# Mutating a nanobody against ribosomal protein L24

The target, archaeal 50S ribosomal protein L24: MRRRKDGRGLPISPPSSSEEGWILKFGSPLSEDLRAKFKRRSVRPTVGDSVRIVRGEFRNIEGKVTKVLPKKGKVNVEGVTREKIKGGTAPAPIDASKVVVTAFNLEDKLRKRKLEGQ

The starting nanobody: DVQLVESGGGLVQPGGSLRLSCAASGFTFSRYSMGWFRQAPGKEREFIGAINSDGGITYYAISERGRFTISRDNSKNTLYLQMNSLRPEDTAVYYCAANSDPDFLSRFPHRYGYWGQGTLVTVSS

Modelled complex:
């Protein structure tokens, strides 16, 4: 089933000839304000973006992305962890489709140009 | 008229403990999520943690890693911050803040519409 840029989930389609199609399925919806300002419905999240988790046990937590796991389609969010059985804590990765980007990290000039460009 | 009043600050030695209170009035406290922040002189306001309206979910800045505990008592309209193993670096003015969304726990100050005046905590040998 194929879904793209609807703000709810990563699109999934079998690519006929390209491995890049699987990478492009990795994305996060934008907040209403960002959608209006940047005229986009979704983005690939990067480290330093502000995100709100909208599903799961961490729902309604808003923090910064600390790591992106593109092959797994997940992100780590600051302070979002689980306790390990052996003691200590580990990051609890969250599906990118289950976070909403509320602010961009625009330190990367190439990303900034792409997001602001027409 | 909304008020948040922090109390319990003061001078404490390194390694000591302190419990801060935040008394709320002028709004339905049990419908608000709450946060604790601090600000040292010349520095930006720093997030400590947040708690949802019924106290069932907490979210902490990674730097606090178990030294600080947030709790609330809705029957007393009071938010608490228990601080243990205090260090000189914890010296700051501590603020409580309220967010009208009962379950939205944000590290970002702009999400909080009401703020207290702050209580000073000094950690010094």
């Amino acid at each position: 089933m194929r879904r793209r840029k609807d703000g709810r989930g990563l699109p999934i389609s079998p690519p006929s000839s390209s491995e890049e199609g699987w990478i492009l399925k990795f994305g996060s919806p934008l907040s209403e304000d960002l959608r209006a300002k940047f005229k986009r419905r979704s983005v690939r999240p990067t480290v330093g973006d502000s995100v709100r988790i909208v599903r799961g046990e961490f729902r309604n937590i808003e923090g910064k992305v600390t790591k992106v796991l593109p092959k797994k389609g997940k992100v780590n969010v600051e302070g979002v962890t689980r306790e390990k059985i052996k003691g200590g804590t580990a990051p609890a990765p969250i599906d990118a489709s289950k976070v909403v980007v509320t602010a961009f990290n625009l330190e990367d000039k190439l990303r900034k140009r792409k997001l602001e460009g027409q | 008229d909304v008020q948040l009043v922090e109390s319990g600050g003061g001078l404490v030695q390194p390694g000591g403990s302190l419990r801060l209170s935040c008394a709320a009035s002028g709004f339905t406290f049990s419908r608000y999520s709450m946060g604790w922040f601090r600000q040292a002189p010349g520095k930006e306001r720093e997030f400590i943690g947040a708690i949802n309206s019924d106290g069932g979910i907490t979210y902490y800045a990674i730097s606090e890693r178990g030294r600080f505990t947030i709790s609330r008592d809705n029957s007393k309209n009071t938010l608490y911050l228990q601080m243990n193993s205090l260090r000189p670096e914890d010296t700051a003015v501590y603020y409580c803040a309220a967010n009208s969304d009962p379950d939205f726990l944000s590290r970002f100050p702009h999400r909080y519409g009401y703020w207290g005046q702050g209580t000073l905590v000094t950690v010094s040998s």

The site centred on the target strand from N60 to K64, with S50, R52 and the loop residues E78 and G79 nearby. The nanobody's CDR3 paired with this strand through the backbones of L105 and R107, while its F104, S106, F108 and R111 gathered around target E62. From CDR2, Y59 reached both strand and loop. Residues are numbered sequentially along each chain, not by an antibody scheme.

All structures and effects on binding were computed rather than measured. Each mutant was built from, and compared with, the best design so far, called the incumbent.

## 1. S to N at position 106

Changing S to N at position 106, in CDR3, was predicted to be severely damaging. Serine had nestled against target E62 and hydrogen-bonded to it, whereas the mutant could not be placed reliably. Asparagine also forms hydrogen bonds, so its extra size may have been the problem.

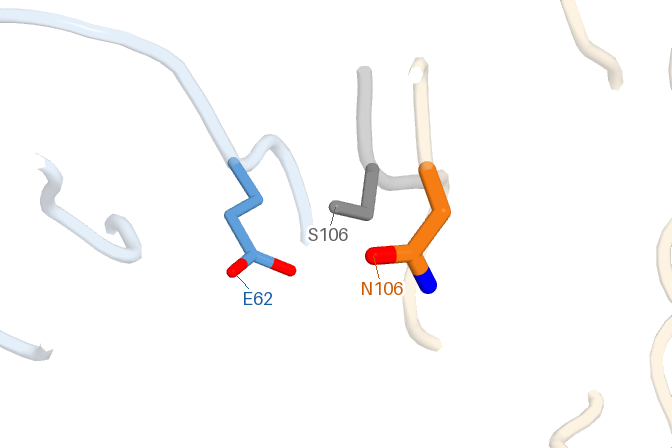
S to N at position 106 beside target E62, with the old side chain gray, the new one orange and the target blue. Throughout, dashed lines are the polar contacts of just the one model drawn; the text follows the consensus of the predictions, so the two can differ.

## 2. R to Y at position 111

With R to Y at position 111, in CDR3, the modelled interface deteriorated sharply. Arginine had formed a salt bridge with target E62, which neutral tyrosine cannot reproduce, and no dependable binding geometry emerged.

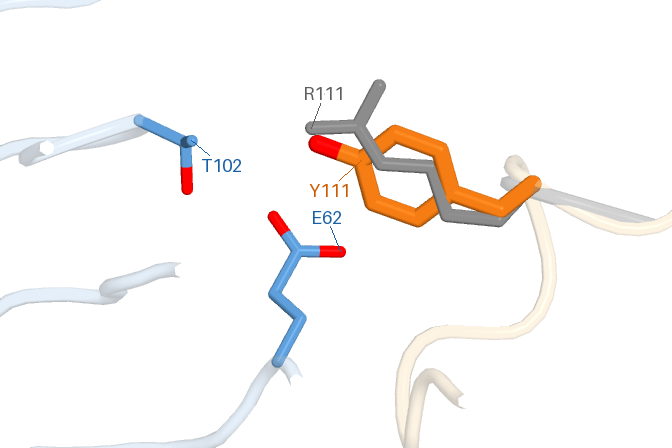
R to Y at position 111, overlaid on the incumbent's pose, with target E62 and T102.

## 3. R to T at position 111

The mutant with R to T at position 111 underperformed in silico. Threonine only grazed target E62, and new packing of binder R107 on target E78 did not compensate. Both a large and a small neutral replacement had now lost ground, suggesting that arginine's charge and reach mattered here.

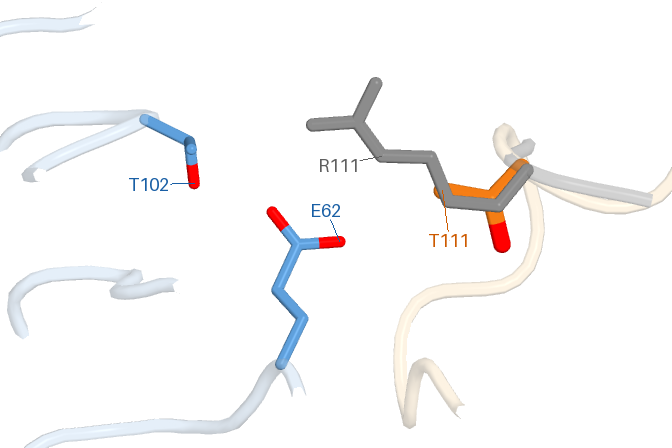
R to T at position 111, with target E62 and T102.

## 4. L to I at position 105

Mutating L to I at position 105, in CDR3, was expected to reduce affinity. The backbone hydrogen bonds to target N60 and E62 survived, but packing against target I61 disappeared, although binder Y59 gained contact with target E78. Isoleucine branches closer to the backbone than leucine, so similar hydrophobicity apparently could not substitute for shape.

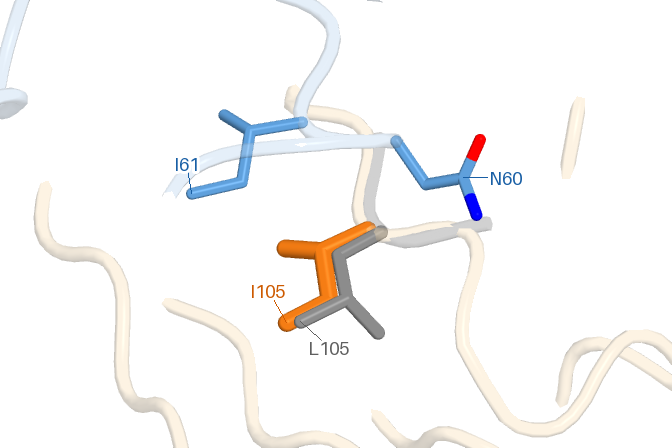
L to I at position 105, with target N60 and I61.

## 5. F to K at position 108

The CDR3 mutation F to K at position 108 was predicted to destabilize the complex. Phenylalanine had covered target S50, E62, G63 and K64, while lysine rested on E62 alone. Glycine leaves a strand's surface open, and a broad ring probably filled the space over G63 better than a thin, flexible chain.

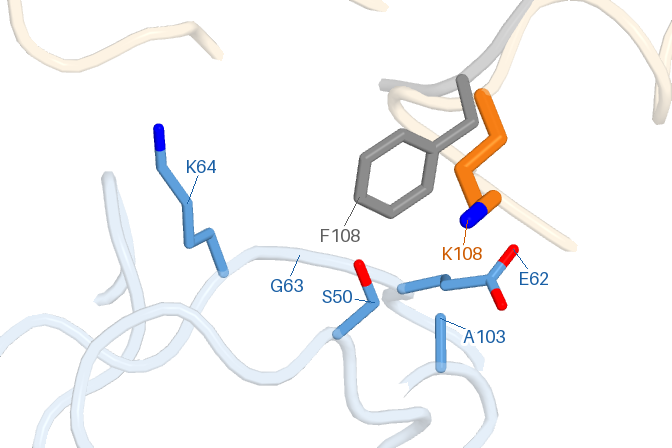
F to K at position 108, with target S50, E62, G63 and K64.

## 6. L to P at position 105

Changing L to P at position 105 was predicted to be highly damaging. Leucine had joined its backbone to target N60 and E62 and leaned on I61, but the mutant had no trustworthy pose. Proline lacks an amide hydrogen and constrains the backbone, which likely disrupted the strand pairing.

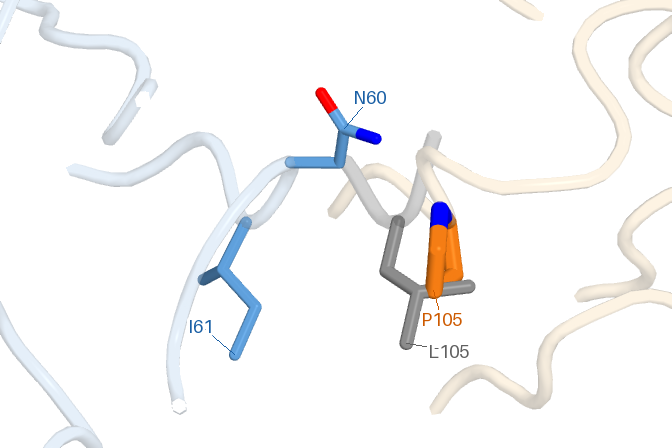
L to P at position 105, overlaid on the incumbent's pose, with target N60 and I61.

## 7. Y to R at position 59

In CDR2, Y to R at position 59 was expected to reduce affinity greatly. Tyrosine had lain against target I61 and G79 and hydrogen-bonded to the backbone of E78. With arginine, the nanobody's placement became uncertain, perhaps because a flexible, charged chain suited this partly nonpolar patch poorly.

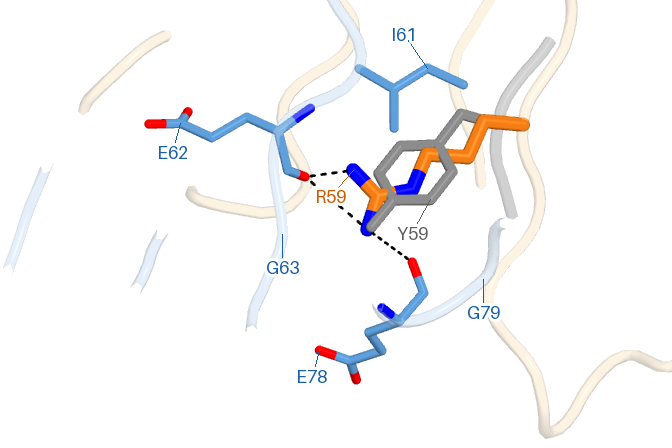
Y to R at position 59, with target I61, E78 and G79.

## 8. D to L at position 103

The mutant with D to L at position 103, in CDR3, outperformed the starting design in silico and became the incumbent. Aspartate had scarcely reached target N60, whereas leucine packed against it, and binder R107 gained packing on target E78. Even a polar residue such as asparagine offers surface to cover, and leucine plausibly did so without the cost of drawing a charge out of water.

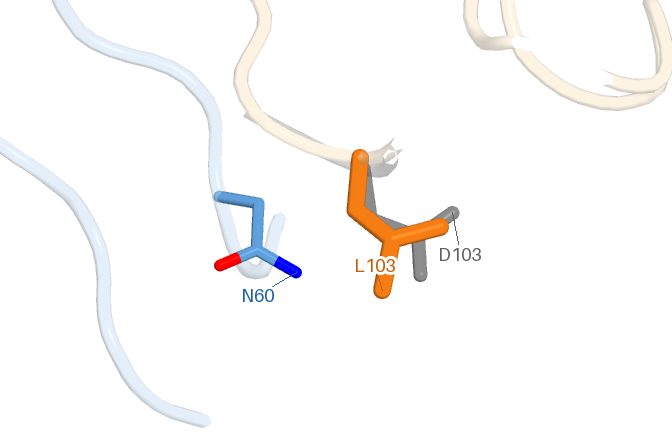
D to L at position 103, with target N60.

## 9. L to R at position 105

On the new incumbent, L to R at position 105 was predicted to destabilize the complex strongly. Arginine kept the backbone pairing and the contact with target I61, and added a hydrogen bond to the backbone of target R59. Meanwhile, binder R111 packed against target E62 but came close to the likewise positive target R52. That repulsion may have contributed, though the contacts do not clearly explain so large a loss.

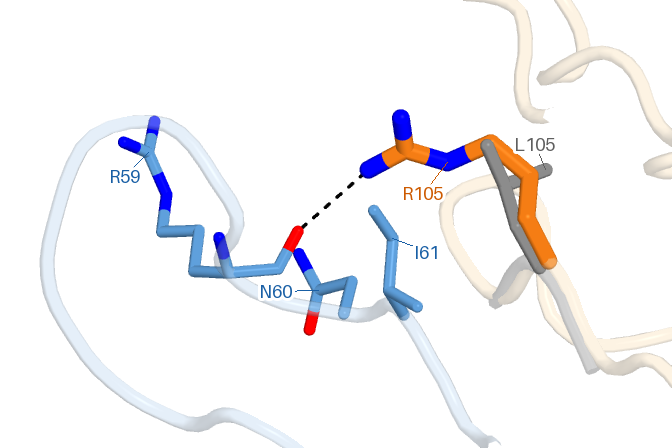
L to R at position 105, with target R59, N60 and I61.

## 10. R to K at position 107

The modelled interface deteriorated greatly with R to K at position 107, in CDR3. Like arginine, lysine bonded through its backbone to target E62, packed against G63 and E78, and formed a salt bridge with E78. It even avoided arginine's close approach to the positive target K64, so the contacts leave this result unexplained.

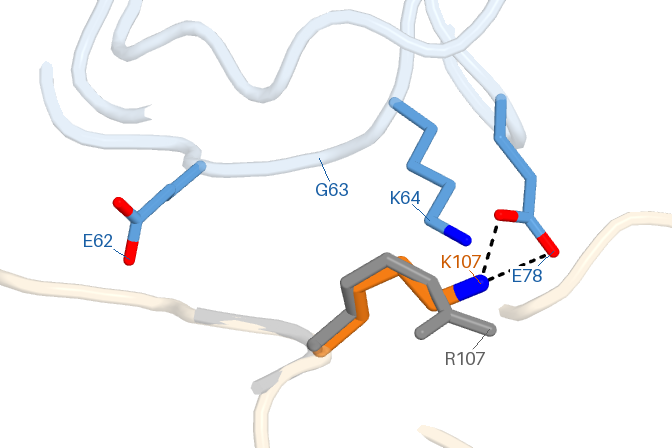
R to K at position 107, with target E62, G63, K64 and E78.

## 11. I to Q at position 57

Mutating I to Q at position 57, in CDR2, was predicted to be advantageous. Isoleucine had made no consistent contact, while glutamine hydrogen-bonded to the backbone of target R59. Its long side chain and terminal amide seemingly added an attachment at the edge of the site. The incumbent now carried Q57 and L103.

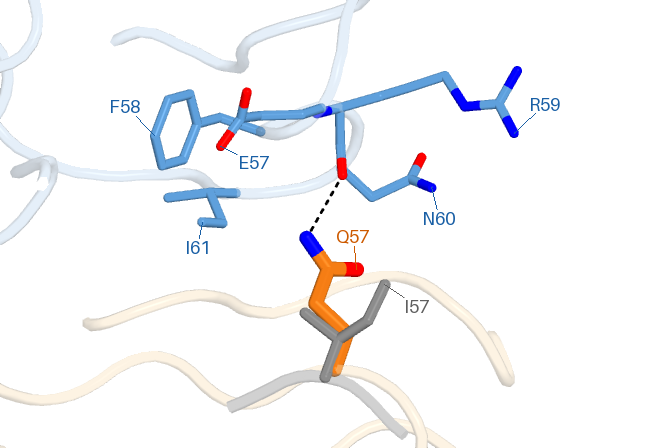
I to Q at position 57, with target E57 through I61.

## 12. F to Y at position 104

The CDR3 mutation F to Y at position 104 was predicted to be tolerated, leaving the mutant about level with the incumbent. Both rings lay against target R52 and E62, and tyrosine added a hydrogen bond to E62. That bond may only have repaid the cost of removing water from the hydroxyl. The incumbent kept F104.

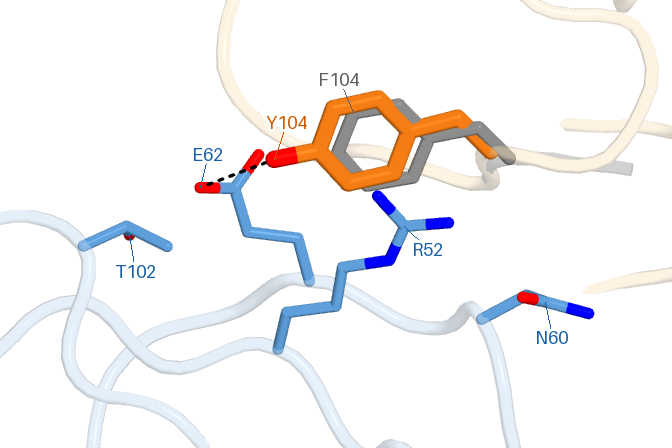
F to Y at position 104, with target R52, N60, E62 and T102.

## 13. F to D at position 104

The mutant with F to D at position 104 underperformed badly in silico. Without the ring that had covered target R52 and E62, no convincing complex was obtained. Aspartate offers little packing surface and could repel E62. Given the tolerance for tyrosine, the aromatic ring appeared to be the useful feature.

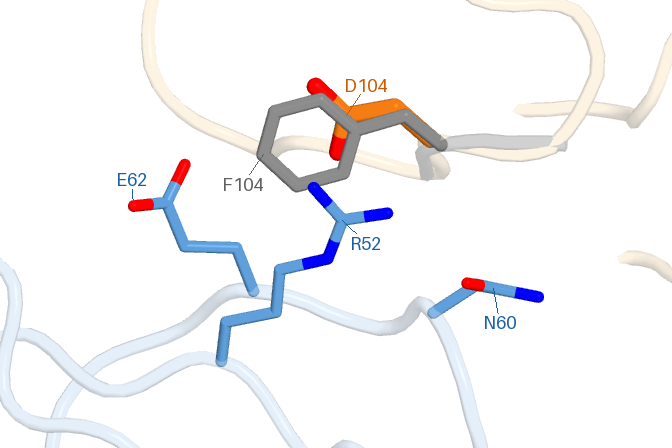
F to D at position 104, overlaid on the incumbent's pose, with target R52, N60 and E62.

## 14. Y to R at position 59

Repeated with Q57 and L103 present, Y to R at position 59 was again predicted to be severely damaging. Tyrosine's packing on target I61 and G79 and its bond to the E78 backbone gave way to an uncertain pose. The gains elsewhere evidently could not offset this mutation.

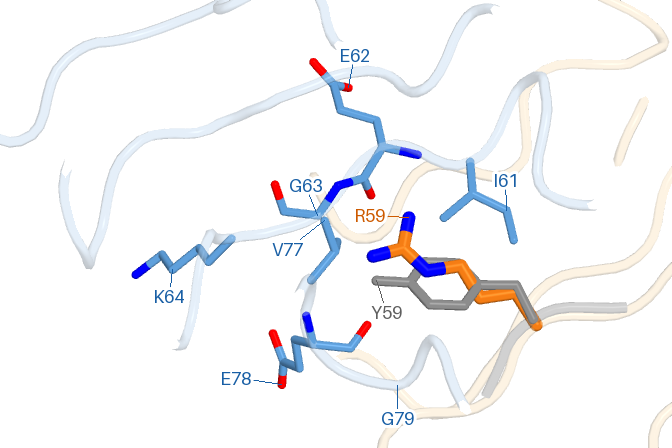
Y to R at position 59, overlaid on the incumbent's pose, with target I61, E78 and G79.

## 15. R to M at position 107

Changing R to M at position 107 was expected to enhance affinity, and this mutant became the incumbent. Methionine retained the backbone bond to target E62 and the packing on G63 and E78. It gave up the E78 salt bridge, but packed against target K64, where arginine had brought like charges together. Lysine had also avoided that close approach and still fared poorly, so the benefit more likely came from an uncharged chain that could lie along K64.

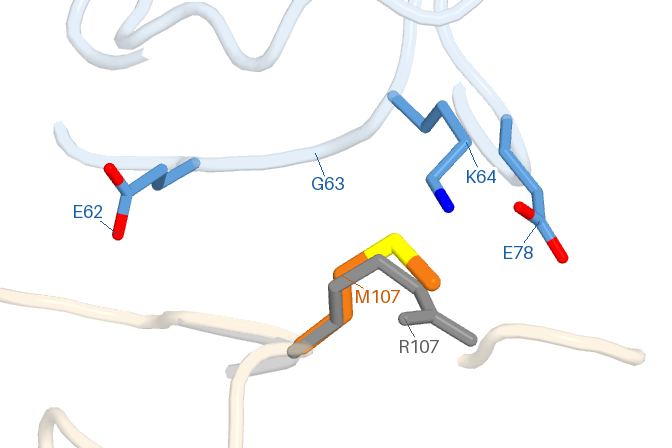
R to M at position 107, with target E62, G63, K64 and E78.

## The final design and what the target wants

The best design overall: DVQLVESGGGLVQPGGSLRLSCAASGFTFSRYSMGWFRQAPGKEREFIGAINSDGGQTYYAISERGRFTISRDNSKNTLYLQMNSLRPEDTAVYYCAANSDPLFLSMFPHRYGYWGQGTLVTVSS

It combined I to Q at position 57, D to L at position 103 and R to M at position 107. It far outperformed the starting nanobody in silico, and its interface was predicted with confidence.

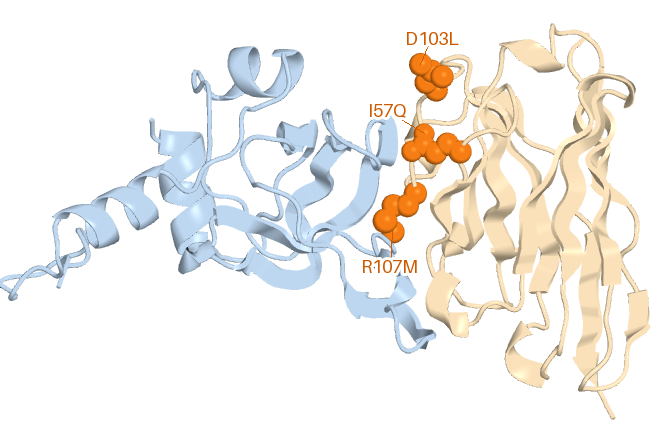
The final complex, with the target pale blue, the binder pale orange and the side chains that differ from the start as orange spheres.

The predictions favor a CDR3 whose backbone pairs with the target strand at binder positions 105 and 107, with leucine at 105 against target I61 and uncharged methionine at 107 across target G63, K64 and E78. Around target E62, they favor a small hydrogen-bonding serine at 106, a positive arginine at 111, phenylalanine or tyrosine at 104, and phenylalanine at 108. In CDR2, they favor tyrosine at 59 and glutamine at 57, each bonding to target backbone. Leucine is preferred to aspartate at 103, although it was not among the final model's main contacts.

The predictions argue against proline, isoleucine or arginine at 105, asparagine at 106, lysine at 107, loss of the charge at 111, and charged replacements for the rings at 59, 104 and 108. Neither a conservative mutation nor an extra hydrogen bond guaranteed a better modelled interface.